Mutating a minibinder against a PadR family regulator

The target is a PadR family transcriptional regulator from the TACK group.

Target sequence: MAVINAPPGLLKALILKEASRAPLSAIKLIEKIGERTGGIWRPSPGSIYYLTNELESKGFLKKLKVEEERYPKYIITLKGKEELENIVIASKKDILKILTILKLYAEVTEDQNLMQDLENACKNITLI

Starting minibinder: SPSMAERVYNLLKEVYEATGEMEYAVVNFIVAVEELEEEGDPEKVRQAIEGMRRIQEEYPDGDPEAFEEAEEFIEKAEEEADKMEEENQ

A model of the two together, with the target as the first chain:
Amino acid sequence: MAVINAPPGLLKALILKEASRAPLSAIKLIEKIGERTGGIWRPSPGSIYYLTNELESKGFLKKLKVEEERYPKYIITLKGKEELENIVIASKKDILKILTILKLYAEVTEDQNLMQDLENACKNITLI
Amino acid sequence: SPSMAERVYNLLKEVYEATGEMEYAVVNFIVAVEELEEEGDPEKVRQAIEGMRRIQEEYPDGDPEAFEEAEEFIEKAEEEADKMEEENQ
Repeated sequence: MAVINAPPGLLKALILKEASRAPLSAIKLIEKIGERTGGIWRPSPGSIYYLTNELESKGFLKKLKVEEERYPKYIITLKGKEELENIVIASKKDILKILTILKLYAEVTEDQNLMQDLENACKNITLI
Repeated sequence: SPSMAERVYNLLKEVYEATGEMEYAVVNFIVAVEELEEEGDPEKVRQAIEGMRRIQEEYPDGDPEAFEEAEEFIEKAEEEADKMEEENQ
């Protein structure tokens, strides 16, 4: 069974974060997400191209034409870096929302250690 | 809030430390300056240049060819900033 759907803004956040570290390859990001999630989540190529085009149109990314490469790369702009910083602030709230919902799954299991672990994670995030 | 010099310095440093490639940091520098030139803000262009100079000072053994490219671009960017300041007077 697939894991709970990724939050709507997660792919956007990952795009901007990866572009802040190096020229972004959309295809390589899909591979990274697949590997880091153990295959649970592989964004479609259509989804990532739609978001990179939207981010470029808003001035958050700049497309680079790289000679001898089949696919373009994207550079984060100063505006994109500001947007990423705002997303980082908001992501703690999104994590808390997800953890809160996951407590319902833990209740179904009746696993008291799992319930306590999720509660501790929520408390630790709130303290930061 | 951090100055534009600090923002550019931090952006370039993160790229260089993540990749080990000063060429990518210089490309980001060029893109950042062109973004600021399009906004017509010569003081922020000069601060972006200061951010790149901080990178050069922190990593003096970086990539001489990339630094040469950055210096050639800085020369042109300083001239454009001077023109913008004259037009704004």

All structures and binding effects described here are computed predictions, not measurements.

Round 1 introduces N28L into the starting design, which serves as the template until a variant outperforms it. Our model suggests that N28L severely hinders recognition of the target. The binder's Asn28, in helix 2, rests against target Ile75 and hydrogen-bonds to the backbone of target Ile76. Leucine is similar in size but has no amide to make that bond, which probably explains why the variant finds no reliable binding position.

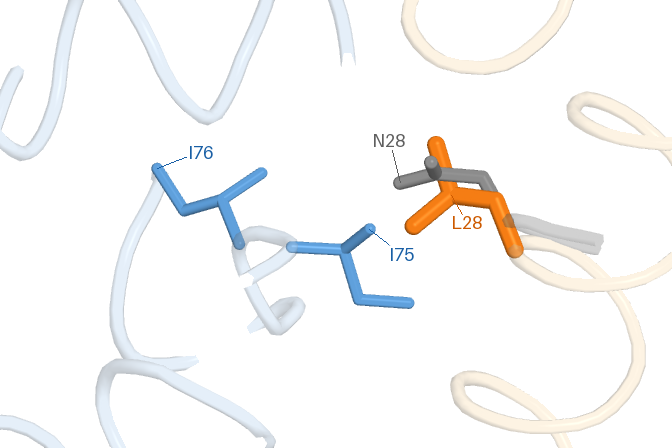
N28L beside target Ile75 and Ile76, with the old side chain in gray, the new one in orange and target residues in blue. Dashes in these pictures mark polar contacts in a single prediction; the text goes by what most predictions agree on, which may be fewer bonds.

Round 2 combines V8F and E35T, and the variant is predicted to be a far worse binder than the template. The binder's Val8, in helix 1, only grazes target Leu78, while its Glu35, in helix 2, lies against Leu78 and hydrogen-bonds to the backbone of target Leu78 and Lys79. No dependable complex emerges. Threonine may be too short to reach that backbone, or phenylalanine too bulky for its site; the two effects cannot be separated.

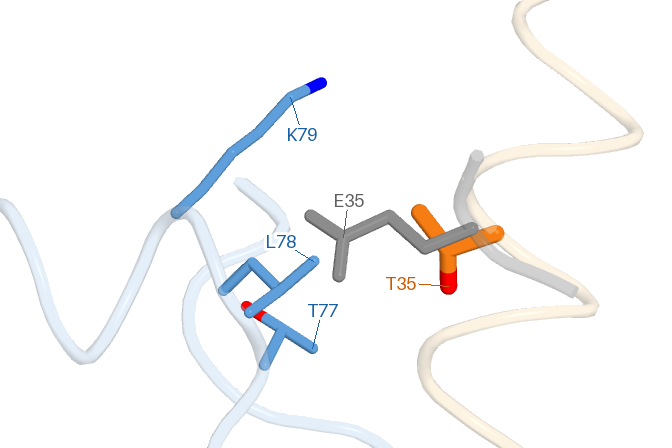
E35T laid onto the template's pose, with target Thr77, Leu78 and Lys79.

Round 3 sets A18G with Y24W against the template, and predicted binding is stronger. In helix 2 of the binder, Tyr24 meets only target Pro23, whereas the larger tryptophan also reaches Lys73 and Ile75. In helix 1, Gly18 keeps little of the contact that alanine made with target Arg21. Elsewhere, binder Glu14 gains contact with target Ser20 and binder Glu35 with target Thr77, while binder Val27 loses its packing against Ile75. The broader aromatic surface is a plausible source of the gain, although neither mutation is tested alone. Both enter the template.

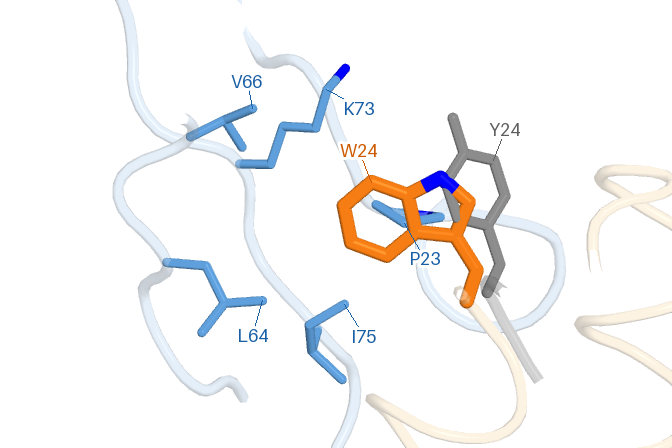
Y24W with target Pro23, Leu64, Val66, Lys73 and Ile75.

Under V15M, in round 4, predicted affinity for the target goes up. The binder's Val15, in helix 1, scarcely reaches target Ser20 and Arg21, but methionine settles against Arg21, Ala22 and Ile75. Its long, flexible side chain appears to fill space that valine leaves open. Binder Leu11 also gains contact with target Leu78, and binder Glu14 a hydrogen bond to Ser20. These changes seem to outweigh the packing lost by binder Met4 against Leu78 and by binder Trp24 and Val31 against Ile75. Met15 is carried forward with Gly18 and Trp24.

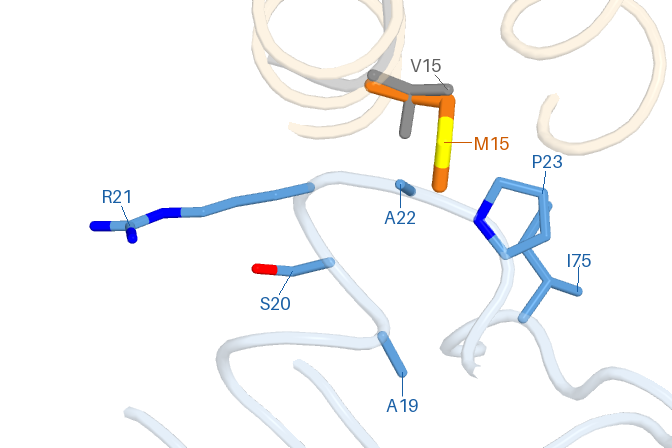
V15M with target Ser20, Arg21, Ala22 and Ile75 among the surrounding residues.

Round 5 pairs N28L with I30K, and the model suggests that together they greatly hinder recognition. Binder position 30, in helix 2, has no lasting target contact with either side chain. Leu28 leaves the Ile75 and Ile76 site, and the binder docks differently, placing the leucine against target Thr100, Ile101 and Leu104. This largely nonpolar patch appears to be a poor replacement for the original site.

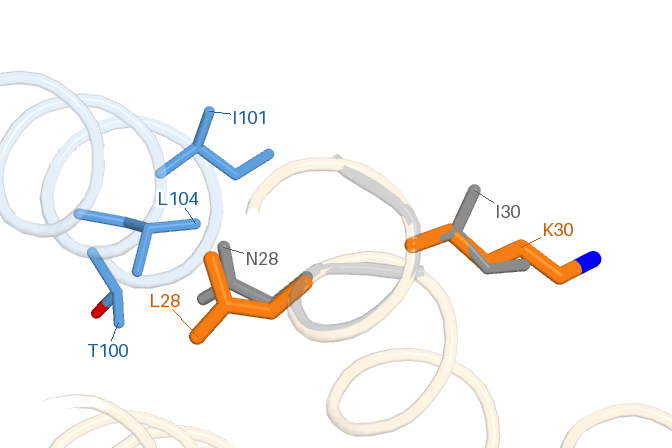
N28L and I30K with target Thr100, Ile101 and Leu104, the earlier binder laid onto the variant's pose.

Round 6 applies N28L alone to the current template, giving what is expected to be a much worse binder. As in round 1, the hydrogen bond from binder Asn28 to the backbone of target Ile76 becomes impossible, and no credible arrangement is found. The added packing from Met15 and Trp24 apparently cannot compensate.

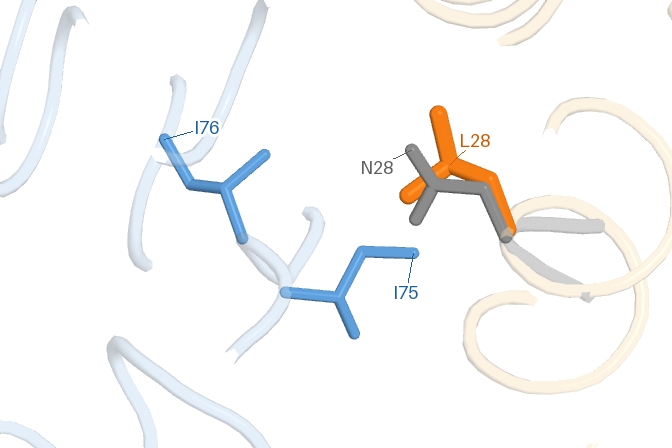
N28L laid onto the template's pose, next to target Ile75 and Ile76.

Round 7 compares T19S plus N28L with the template: predicted binding is far weaker. The binder's Thr19, in helix 1, normally sits against target Ala22, and Asn28 engages target Ile75 and Ile76. The variant has no well-defined placement on the target. Since N28L does this by itself, the serine is not needed to explain the loss.

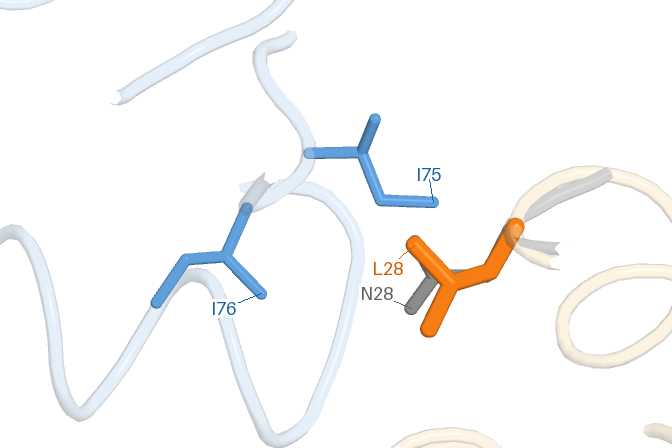
N28L from the double mutant, laid onto the template's pose near target Ile75 and Ile76.

Under T19S alone, in round 8, computed affinity holds about steady. Binder Ser19 keeps the contact with target Ala22 and adds a hydrogen bond between its own backbone and that of target Arg21. Threonine's extra methyl group thus seems dispensable, though the new bond brings no evident benefit. The template keeps Thr19.

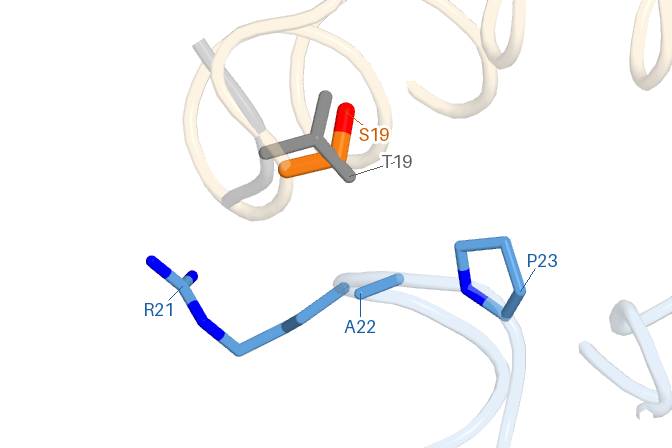
T19S with target Arg21, Ala22 and Pro23.

Round 9 introduces V27A and E68A, which the model suggests have little effect on recognition. The binder's Val27, in helix 2, only brushes target Leu64 and Ile75, and alanine retains a faint contact with Ile75. Binder position 68, in helix 4, makes no persistent contact before or after. Neither original side chain seems to contribute much, and neither mutation is kept.

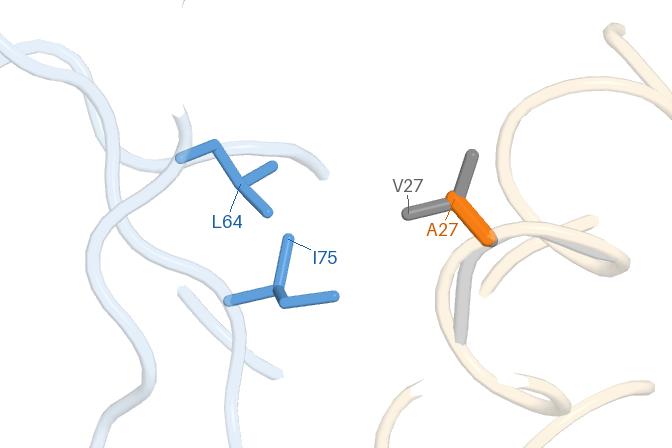
V27A with target Leu64 and Ile75.

In round 10, the N88Q variant is predicted to be about as good a binder as the template. The position lies at the end of the binder's helix 4, where neither asparagine nor the slightly longer glutamine engages the target steadily. The template is unchanged.

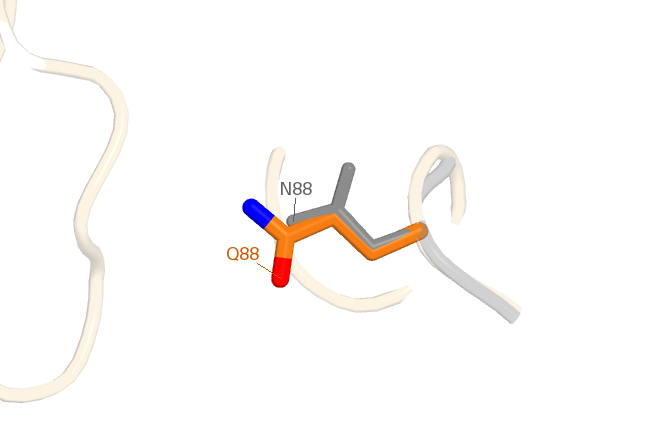
N88Q, with no target residue close enough to be drawn.

Round 11 sets M15L with L36E against the template, and modelled binding is much weaker. The binder's Met15 had covered target Arg21, Ala22 and Ile75, and its Leu36, in helix 2, had pressed against target Leu78. The variant yields no trustworthy complex. Leucine has less reach than methionine, and glutamate puts a charge against a hydrophobic side chain, so either could contribute.

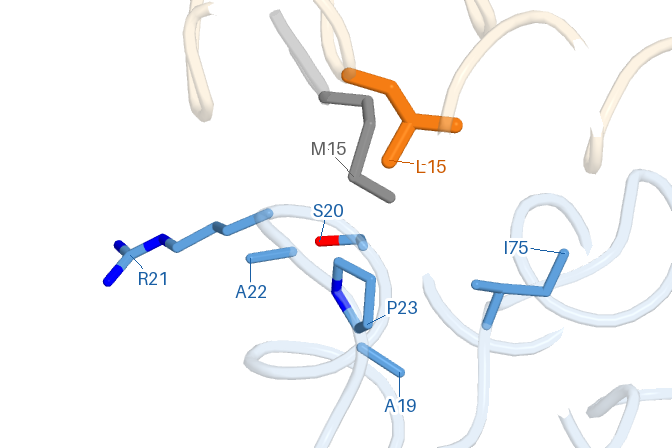
M15L from the double mutant, with target Arg21, Ala22, Ile75 and nearby residues.

Under G18N, in round 12, predicted affinity stays roughly level. The binder's Gly18 hardly meets target Arg21, whereas asparagine both lies against it and hydrogen-bonds to it. At the same time, binder Glu14 loses its packing with that arginine, so one contact may simply be traded for another. The template retains Gly18.

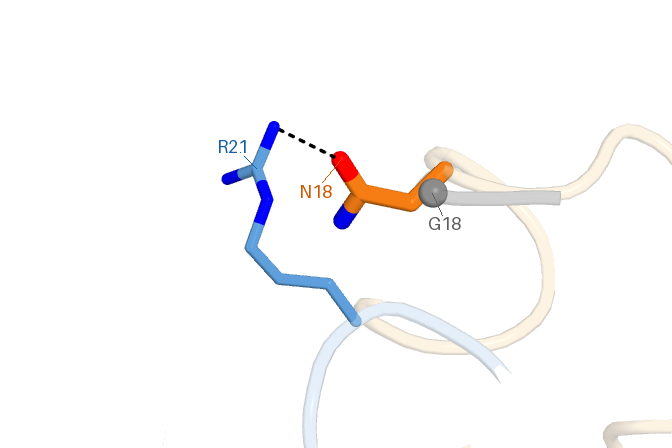
G18N beside target Arg21.

Round 13 combines N28L and G51A, and our model suggests that the pair strongly impairs recognition. Binder position 51, in helix 3, has no regular target contact as glycine or alanine. As in round 5, the binder relocates, with Leu28 against target Thr100, Ile101 and Leu104 instead of Ile75 and Ile76. The recurring shift suggests that Asn28 helps determine where the binder docks.

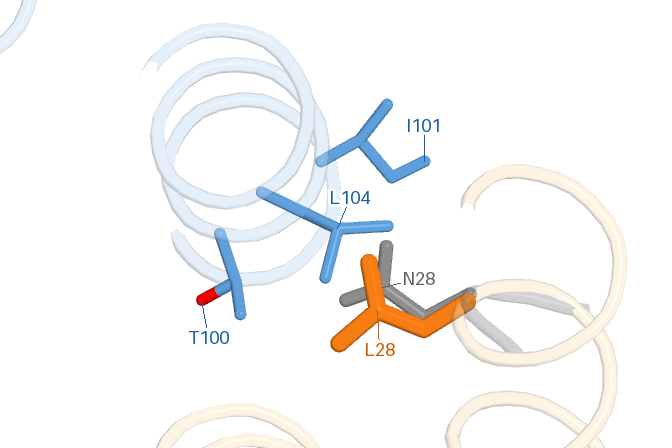
N28L with target Thr100, Ile101 and Leu104, the earlier binder laid onto the variant's pose.

Round 14 joins T19S and V27A in a variant expected to bind about as well as the template. Binder Ser19 again touches target Ala22 and forms the backbone hydrogen bond with Arg21, while binder Ala27 just skims target Ile75. Binder Val31 regains contact with Ile75, and binder Met15 loses its contact with Arg21. These small adjustments appear to balance, and the template stands.

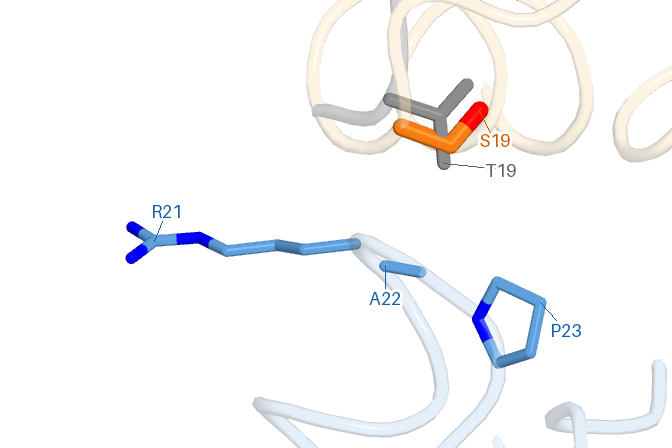
T19S from the double mutant, with target Arg21, Ala22 and Pro23.

Round 15 compares M15L alone with the template: predicted binding is weaker. Binder Leu15 still meets target Arg21 and Ala22 but no longer reaches Ile75. Valine also misses Ile75, so methionine's advantage probably comes from its unbranched length rather than hydrophobicity alone. The loss is milder than in round 11, which suggests that L36E added damage of its own there.

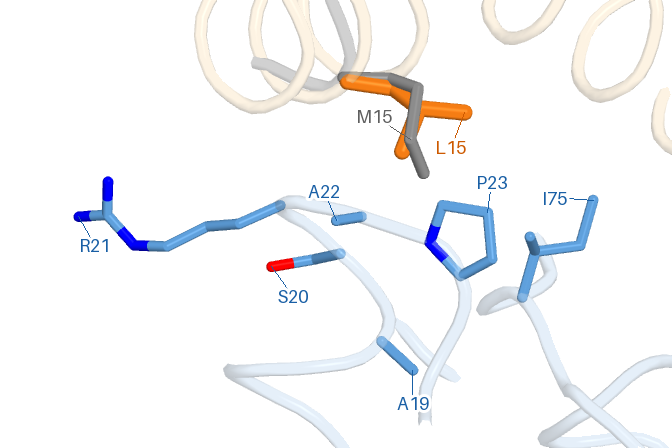
M15L with target Arg21, Ala22, Ile75 and nearby residues.

Under V31A, in round 16, modelled affinity is essentially unchanged. The binder's Val31, in helix 2, leans on target Lys62, whereas alanine makes only glancing contact with Lys62 and Ile75. Binder Met15 also loses its packing against target Arg21. The thinner contacts carry no apparent cost, suggesting that they are secondary. Val31 stays in the template.

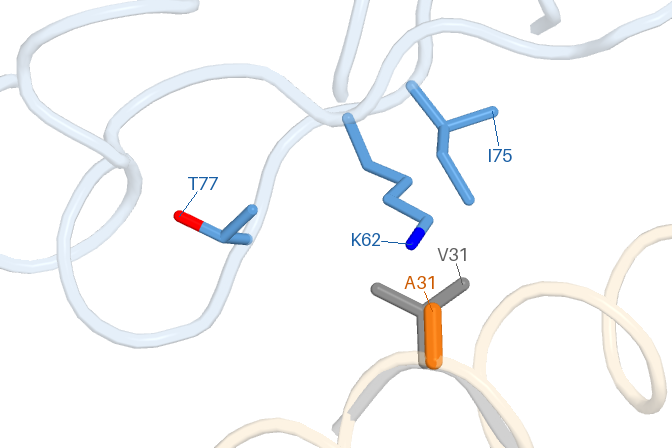
V31A with target Lys62, Ile75 and Thr77.

Round 17 pairs V27A with G62A, and the model suggests that recognition is largely unaffected. Binder Ala27 again gives up valine's marginal contact with target Leu64 and stays just within reach of Ile75. Binder position 62 lies in a loop and has no sustained target contact in either form. Binder Met15 once more loses contact with target Arg21 without evident penalty. The mutations are not adopted.

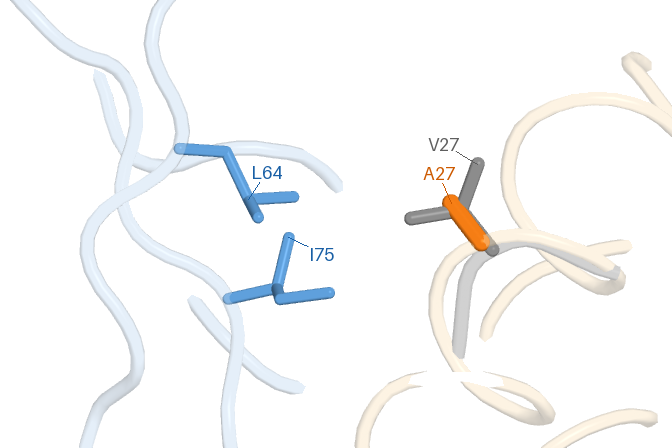
V27A from the double mutant, with target Leu64 and Ile75.

In round 18, the variant carrying E14R and E35K is predicted to be a far worse binder than the template. The binder's Glu14, in helix 1, forms salt bridges with target Lys17 and Lys81, hydrogen-bonds to Ser20, and lies against Ser20 and Arg21. Its Glu35 hydrogen-bonds to the backbone of target Leu78 and Lys79. With both charges reversed, no convincing complex forms. Arginine would probably repel the lysines, and lysine cannot accept hydrogen bonds from backbone amides, but the share of each mutation is unknown.

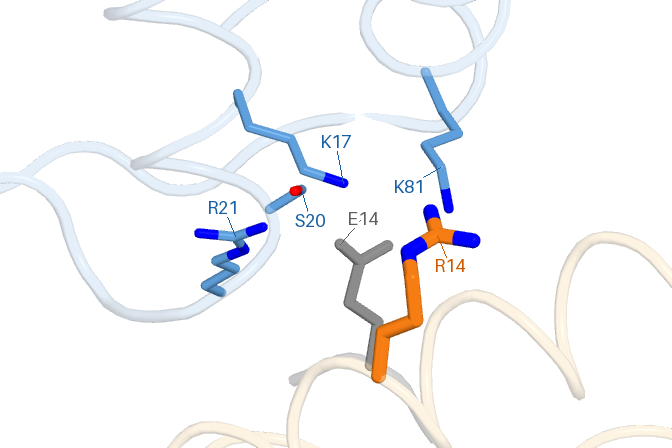
E14R laid onto the template's pose, with target Lys17, Ser20, Arg21 and Lys81.

The best design overall is the template from round 4, carrying V15M, A18G and Y24W. It is predicted to bind far better than the starting design, and its interface is modelled with confidence.

Final minibinder: SPSMAERVYNLLKEMYEGTGEMEWAVVNFIVAVEELEEEGDPEKVRQAIEGMRRIQEEYPDGDPEAFEEAEEFIEKAEEEADKMEEENQ

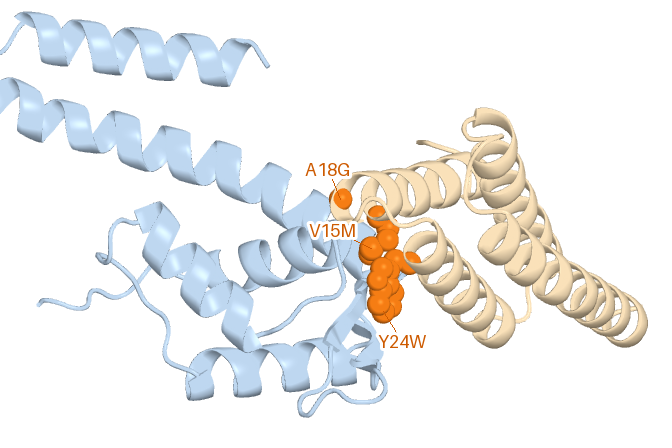
The final complex, with the target in pale blue, the binder in pale orange and the side chains that differ from the start as orange spheres.

For this target, the predictions favor a binder that combines precise polar contacts with nonpolar packing around target Ile75 and Leu78. The clearest preference is for asparagine at binder position 28, where it hydrogen-bonds to the backbone of target Ile76; leucine there always disrupts or displaces the modelled complex. Position 15 favors methionine, long enough to reach target Ile75, over valine or leucine. Position 24 appears to suit a large aromatic, with tryptophan lying against target Pro23 and Leu64 in the final model, though its benefit is seen only alongside A18G.

On evidence from paired mutations, the predictions also favor glutamate at binder position 14, facing target Lys17 and Lys81, and at position 35, facing the backbone of target Leu78 and Lys79. Binder Val8, Leu11, Ala32 and Leu36 give Leu78 a nonpolar surround. Positive charge at 14 and 35, a short side chain at 35, a bulky ring at 8 and an acid at 36 are best treated as risks. Binder positions 18, 19, 27 and 31 tolerate the modest changes tried, and the mutations at 62, 68 and 88, outside the interface, offer no predicted gain.